The starting design was an 80-residue, largely helical minibinder for a PPOX class F420-dependent enzyme, and the modelling could not place it on this target with any confidence. All structures and binding outcomes described here came from computation, not measurement.

Target sequence: MIPNSHRDLLERPVVVSLATAMRDGVMQVQPVWCSYDGEHVLINTLVGRQKFLNLSRRSVATLLAVDPDDANRWLEVRGRVAGWSTDGAGRHVDVLAQAYMGVERYEEAPGELAADRVVVRIAPERVVTMGAGRRTRLAPPASTH

Starting design: GFEDEDEKSDESFEKRMKELREEARELLKKYPESEDDAQLLKLALNMVEKTLDYYRKNGNPSAFEEAEREIARFIAHFKS

Predicted starting complex, target first:
Amino acid sequence: MIPNSHRDLLERPVVVSLATAMRDGVMQVQPVWCSYDGEHVLINTLVGRQKFLNLSRRSVATLLAVDPDDANRWLEVRGRVAGWSTDGAGRHVDVLAQAYMGVERYEEAPGELAADRVVVRIAPERVVTMGAGRRTRLAPPASTH
Amino acid sequence: GFEDEDEKSDESFEKRMKELREEARELLKKYPESEDDAQLLKLALNMVEKTLDYYRKNGNPSAFEEAEREIARFIAHFKS
């Protein structure tokens, strides 16, 4: 369960680091957008991306969300894939684009058009927190990137 | 001479994609429909079809080399 003290780091448009396991045991770590529905952390990717294949082979995932306003405040979620779906994934990436970019629709790059969008649901199993408690005002921060 | 690298790539690329499609179809027969592996193989098949459709409309083979590798990697996931 995600503690109330740091839950805002998954509810705000914080770019999180996602760690997944490669076939040879190397850890792949990449920035991703996420949402949180109260039970699962949801990430959106393309079916053919390495991170999705990693998760389909080994369902263990670790996420790190660092408060963009306080580098000493962060949340690590050690989790497991609870499931994935292409159904509704296009709508979900639009929701993420609205939160992270302020646009209504996510615009696919030309190389992205051949693959289906997929939502991966990650169930938290262990949670580590550091730093000050919850930031209760959820207004989006001004973009600097 | 009107043949060029794009025409040769078209024939070769389409042949390789159709071979990947057949591999995925054969693997799919081995899995019950309710398993995640069957759903993953159906996603790989859809990716083949979308890649072929987009390639035929746009004709840029270098843009699809990564998609071919991703599909091949996807199918290889099931061959062990």

Each candidate carried binder mutations made on the template, the best design up to that point.

## Candidate 1

Gln39→Arg + Leu40→His + Arg73→Met altered two positions in helix 2 and one in helix 3, none with a defined partner. Computed binding went down. The binder still lacked a reliable pose, so contacts could not explain the drop.

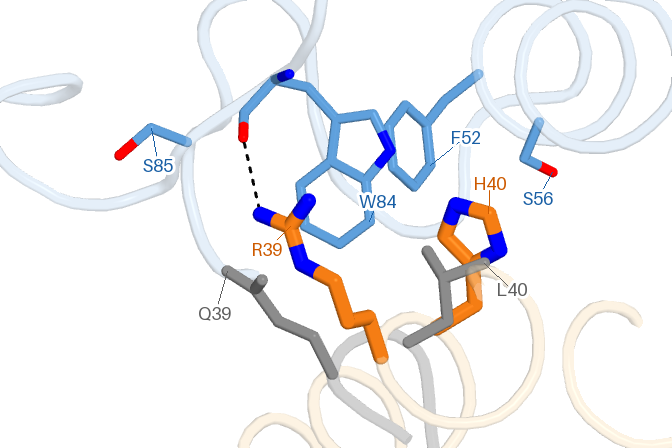
Leu40→His and Gln39→Arg near target Phe52, Ser56 and Trp84, with old side chains gray, new ones orange and target residues blue. In every panel, a dashed line is a polar contact in that particular model; a bond that most other predictions lack is treated as absent in the text.

## Candidate 2

Leu40→Phe enlarged a helix 2 side chain that had no established contacts. This was computed to be unfavorable. The placement remained too uncertain to show why, and the starting design stayed the template.

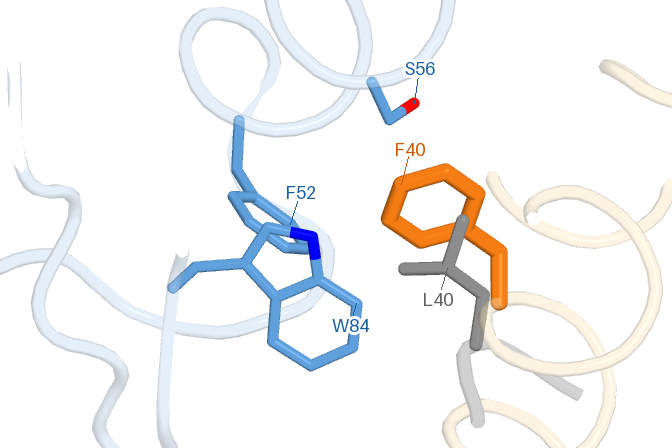
Leu40→Phe with target Phe52, Ser56 and Trp84.

## Candidate 3

Asn46→Arg + Met47→Phe changed two neighbors in helix 2, neither with known contacts. Computed binding rose sharply, and this became the template. A confident pose emerged, with Arg46 forming a salt bridge to target Asp116 and Phe47 resting on target Ala114 and Ala115. A charge pair beside a flat ring on small nonpolar residues plausibly anchored the binder to this loop, though neither mutation could be credited alone.

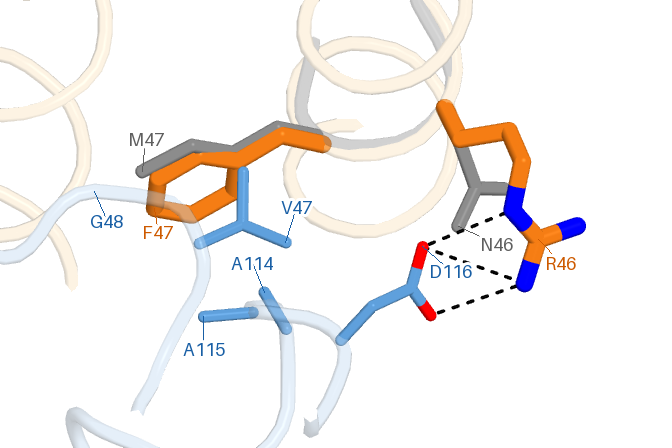
Asn46→Arg and Met47→Phe with target Ala114, Ala115 and Asp116.

## Candidate 4

Leu43→Ala + Phe47→Tyr + Ser80→Lys came next. Leu43 had lain against target Val47, Trp84 and Thr86, Phe47 had covered the target's two alanines, and the terminal Ser80 had grazed target Arg23. Computed binding fell. Tyr47 kept the alanine contacts, but Ala43 reached only target Val47 and Lys80 had no lasting partner. Lost packing at position 43 was one likely cost.

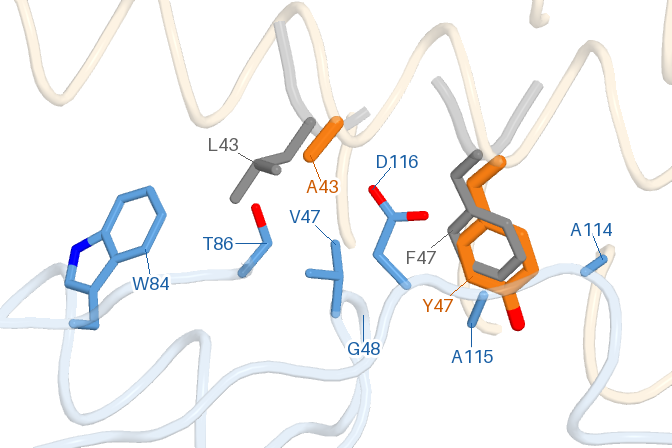
Phe47→Tyr and Leu43→Ala with target Val47, Trp84, Thr86, Ala114 and Ala115.

## Candidate 5

Leu40→Phe + Phe47→Gly replaced a leucine touching target Phe52, Ser56 and Trp84, and the ring on target Ala114 and Ala115. The pair was computed to be strongly unfavorable, and the pose became uncertain. Glycine offers no side chain and weakens helices, while Phe40 may have been too bulky.

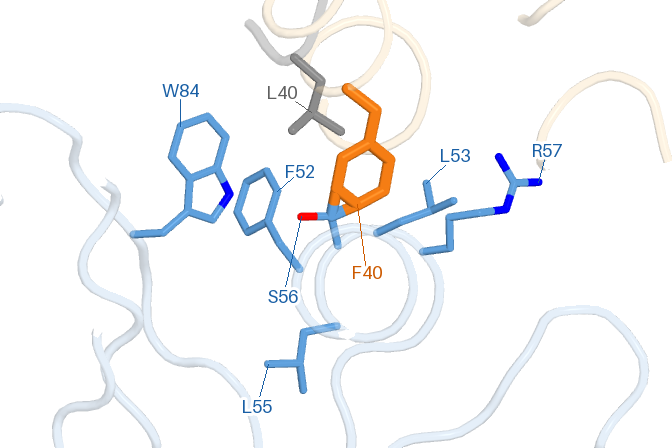
Leu40→Phe with target Phe52, Ser56 and Trp84.

## Candidate 6

Leu43→Ile reshaped the side chain set against target Val47, Trp84 and Thr86. Computed binding declined. Ile43 kept the first two partners but missed Thr86, and binder Glu70 came away from target Gly48. Since the two residues are the same size, leucine's branching farther from the backbone probably suited this spot better.

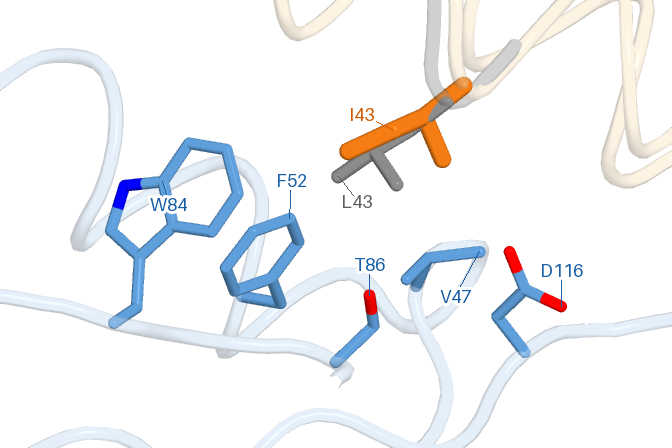
Leu43→Ile with target Val47, Trp84 and Thr86.

## Candidate 7

Tyr54→Leu + Phe74→Met exchanged two aromatics: Tyr54 in helix 2, on target Leu113 and Ala114, and Phe74 in helix 3, on target Val47 and Leu53. Computed binding went up, and both were carried forward. Leu54 and Met74 kept those partners, while Met74 added target Gly48 and binder Phe47 reached target Val47. Flexible methionine may have let the surfaces settle closer, but its share of the gain was unknown.

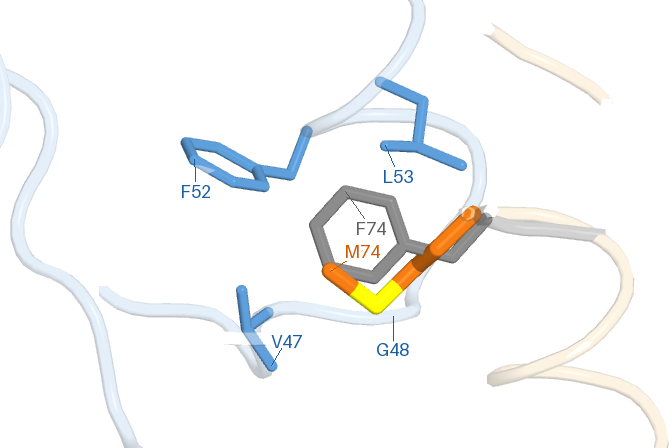
Phe74→Met with target Val47, Gly48 and Leu53.

## Candidate 8

Phe47→Leu + Arg73→Thr shortened a side chain in each helix. Phe47 had touched target Val47, Ala114 and Ala115. Arg73 had hydrogen-bonded to target Gln50 and the Gly48 backbone while lying along Gln50 and Leu53. Computed binding dropped steeply, and no dependable pose remained. Leucine lacks the ring's broad face and threonine lacks arginine's reach, so either could have been responsible.

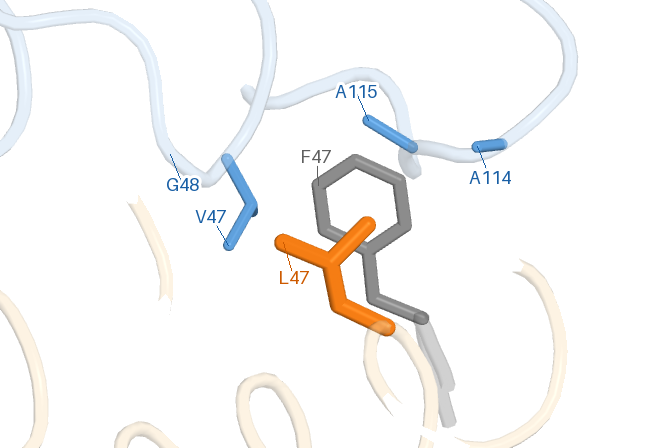
Phe47→Leu with target Val47, Ala114 and Ala115.

## Candidate 9

In Leu54→Phe + His77→Glu, the leucine had rested on target Leu113 and Ala114. His77, in helix 3, had touched target Leu53 and Arg57 and made a backbone hydrogen bond to target Arg23. Computed binding was essentially unchanged, and the template was kept. Phe54 held the same partners. Glu77 traded the Arg23 bond for a backbone bond to target Arg57 and a salt bridge to target Arg58, and binder Asp37 paired with Arg57. Such exposed charge pairs may barely repay the water they displace.

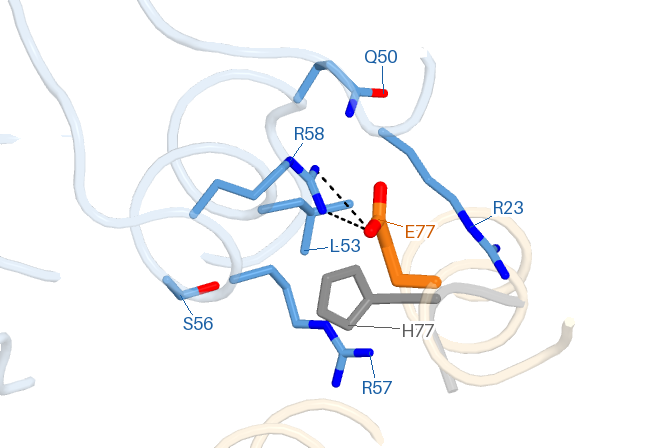
His77→Glu with target Arg23, Leu53, Arg57 and Arg58.

## Candidate 10

Ala63→Ile + Arg73→Pro fell in helix 3, where Ala63 had brushed target Gly111 and Arg73 had bonded to target Gly48 and Gln50. The combination was computed to be highly unfavorable. Ile63 found target Pro110, but Pro73 only skimmed target Leu53, and His77 lost its bond to target Arg23. Proline removed arginine's hydrogen bonds and probably distorted the helix too.

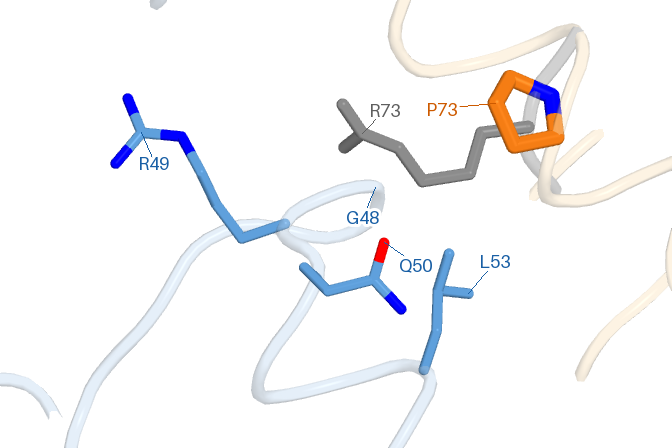
Arg73→Pro with target Gly48, Gln50 and Leu53.

## Candidate 11

Phe2→Leu + Ser34→Asn + Glu70→Asp combined two loop positions without steady target contacts and a helix 3 glutamate that touched target Gly48 and paired with target Arg49. Computed binding increased, giving a new template. The loop residues stayed clear of the target, and Asp70 kept both contacts. Binder Glu66 also paired with Arg49, though it came near the like-charged target Glu112. The shorter acid may have let both share the arginine, but loop effects could not be excluded.

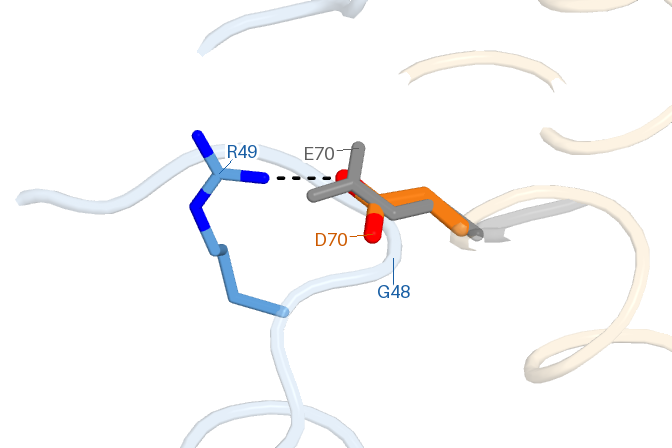
Glu70→Asp with target Gly48 and Arg49.

## Candidate 12

Arg73→Glu + Met74→Phe + Ser80→Ala altered the binder's C-terminal end. Arg73 had bonded to the target's Gly48 backbone, Met74 had touched target Val47, Gly48 and Leu53, and Ser80 had just reached target Arg23. Computed binding went down a long way. Phe74 kept methionine's partners, Ala80 had none, and Glu73 made only glancing contact with target Gln50 and Leu53. Glutamate cannot donate a hydrogen bond to a backbone carbonyl, which made it the leading suspect.

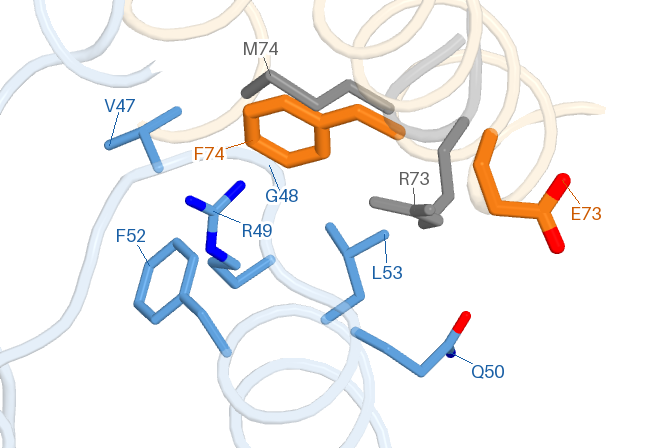
Arg73→Glu and Met74→Phe with target Val47, Gly48, Gln50 and Leu53.

## Candidate 13

Leu40→Ile + Leu43→Phe + His77→Phe replaced residues lying, respectively, on target Phe52, on target Val47, Trp84 and Thr86, and on target Leu53 and Arg57. The set was computed to be unfavorable. All three kept their partners, and Phe77 made a backbone bond to target Arg23, but binder Lys50 lost a hydrogen bond to the target's Ala114 backbone. These contacts did not clearly explain the result.

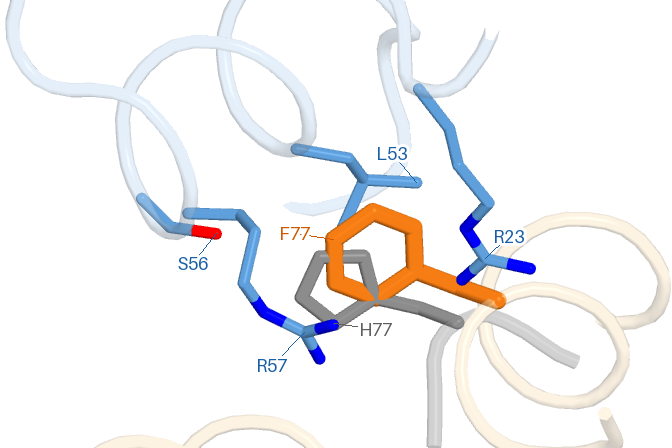
His77→Phe with target Arg23, Leu53 and Arg57.

## Candidate 14

Glu66→Ala + Asp70→Asn neutralized both acids paired with target Arg49, one of which, Glu66, also sat near target Glu112. Computed binding weakened. Asn70 still touched target Gly48 and Ala66 grazed Glu112, but both salt bridges were gone. Their loss apparently outweighed any relief from repulsion.

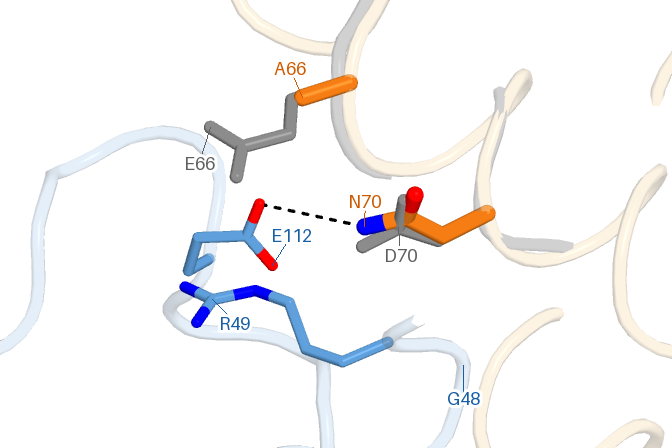
Glu66→Ala and Asp70→Asn with target Gly48, Arg49 and Glu112.

## Candidate 15

Leu40→Ile, on its own, changed the branching of the side chain against target Phe52. It was computed to be favorable and entered the template. Ile40 touched both Phe52 and target Trp84, binder Asp36 settled on Trp84, Leu43 reached target Asp116, and Glu66 no longer sat close to target Glu112. Isoleucine seemed to fit the two aromatics better, which suggested that candidate 13 had suffered from one or both of its phenylalanines.

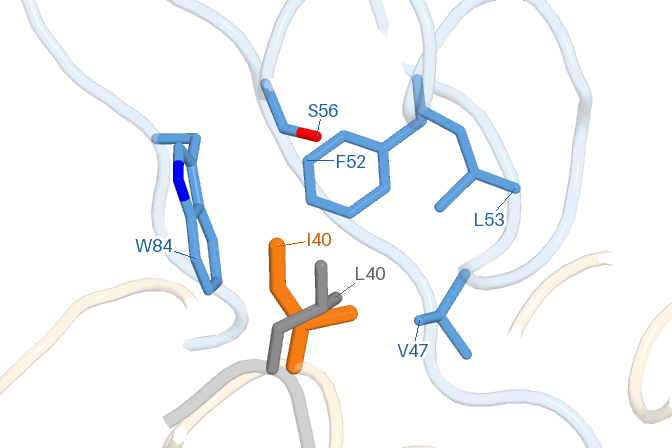
Leu40→Ile with target Phe52 and Trp84.

## Candidate 16

Asp36→Glu + Lys50→Pro + Leu54→Ala spanned helix 2. Asp36 had hydrogen-bonded to target Trp84, Lys50 had lain on target Ala114, and Leu54 had covered target Leu113 and Ala114. Computed binding plunged, and the binder could no longer be placed confidently. Proline probably disrupted the helix, and alanine offered less nonpolar surface, but the effects were not separated.

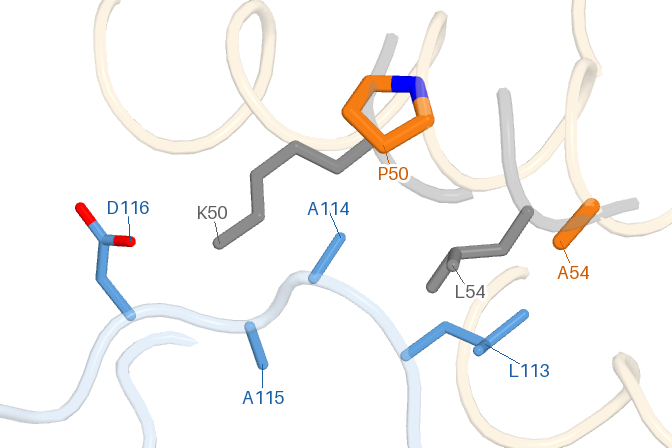
Lys50→Pro and Leu54→Ala with target Leu113 and Ala114.

## Candidate 17

Lys50→Arg kept the positive charge on the side chain resting on target Ala114. Computed binding held about level, so the template stayed. Arg50 retained that contact and formed a salt bridge with target Asp116, while Arg46 lost its packing against the same aspartate. The two arginines may simply have competed for one partner.

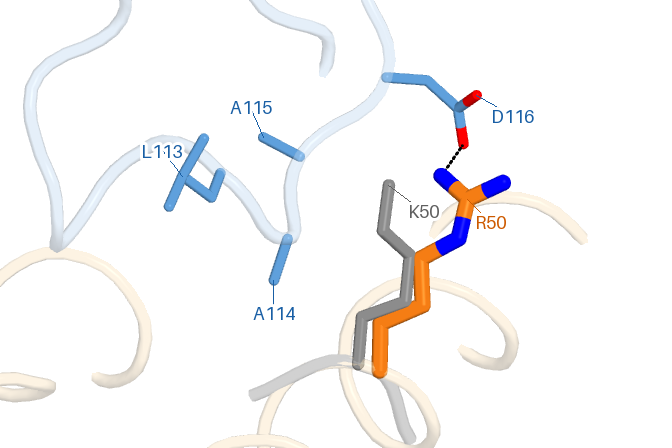
Lys50→Arg with target Ala114 and Asp116.

## The final design

Candidate 15 was the best overall, with a confidently modelled interface and far better computed binding than the start. It carried Phe2→Leu + Ser34→Asn + Leu40→Ile + Asn46→Arg + Met47→Phe + Tyr54→Leu + Glu70→Asp + Phe74→Met.

Final sequence: GLEDEDEKSDESFEKRMKELREEARELLKKYPENEDDAQILKLALRFVEKTLDLYRKNGNPSAFEEAERDIARMIAHFKS

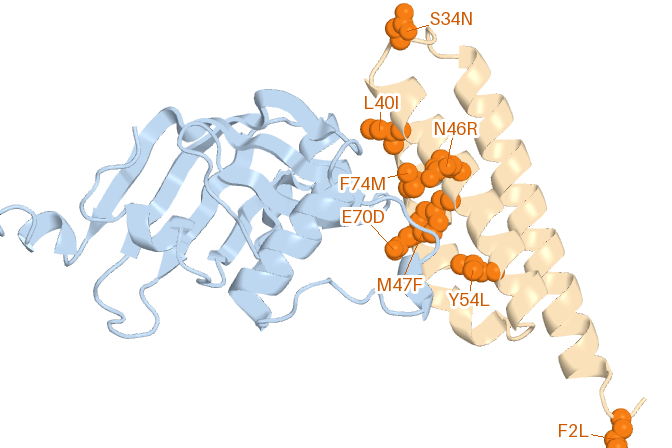
The final complex, with the target pale blue, the binder pale orange and side chains that differ from the start as orange spheres.

## What the target wants

Along binder helix 2, the predictions favored shape-matched nonpolar side chains: isoleucine at 40 against target Phe52 and Trp84, leucine at 43 against target Val47, Trp84 and Thr86, and phenylalanine at 47 on target Ala114 and Ala115. Leu54 covered target Leu113, Arg46 paired with target Asp116, and position 50 accepted lysine or arginine.

Along helix 3, they favored acids at 66 and 70 around target Arg49, arginine at 73 to bond with the target's Gly48 backbone, and methionine at 74 on target Val47 and Leu53, although these were tested only in combinations.

The predictions argued against proline or glycine in either helix, phenylalanine at 40, isoleucine at 43, shrinking Phe47, replacing Arg73 and neutralizing both acids. Extra salt bridges to target Asp116 or Arg58 brought no computed gain.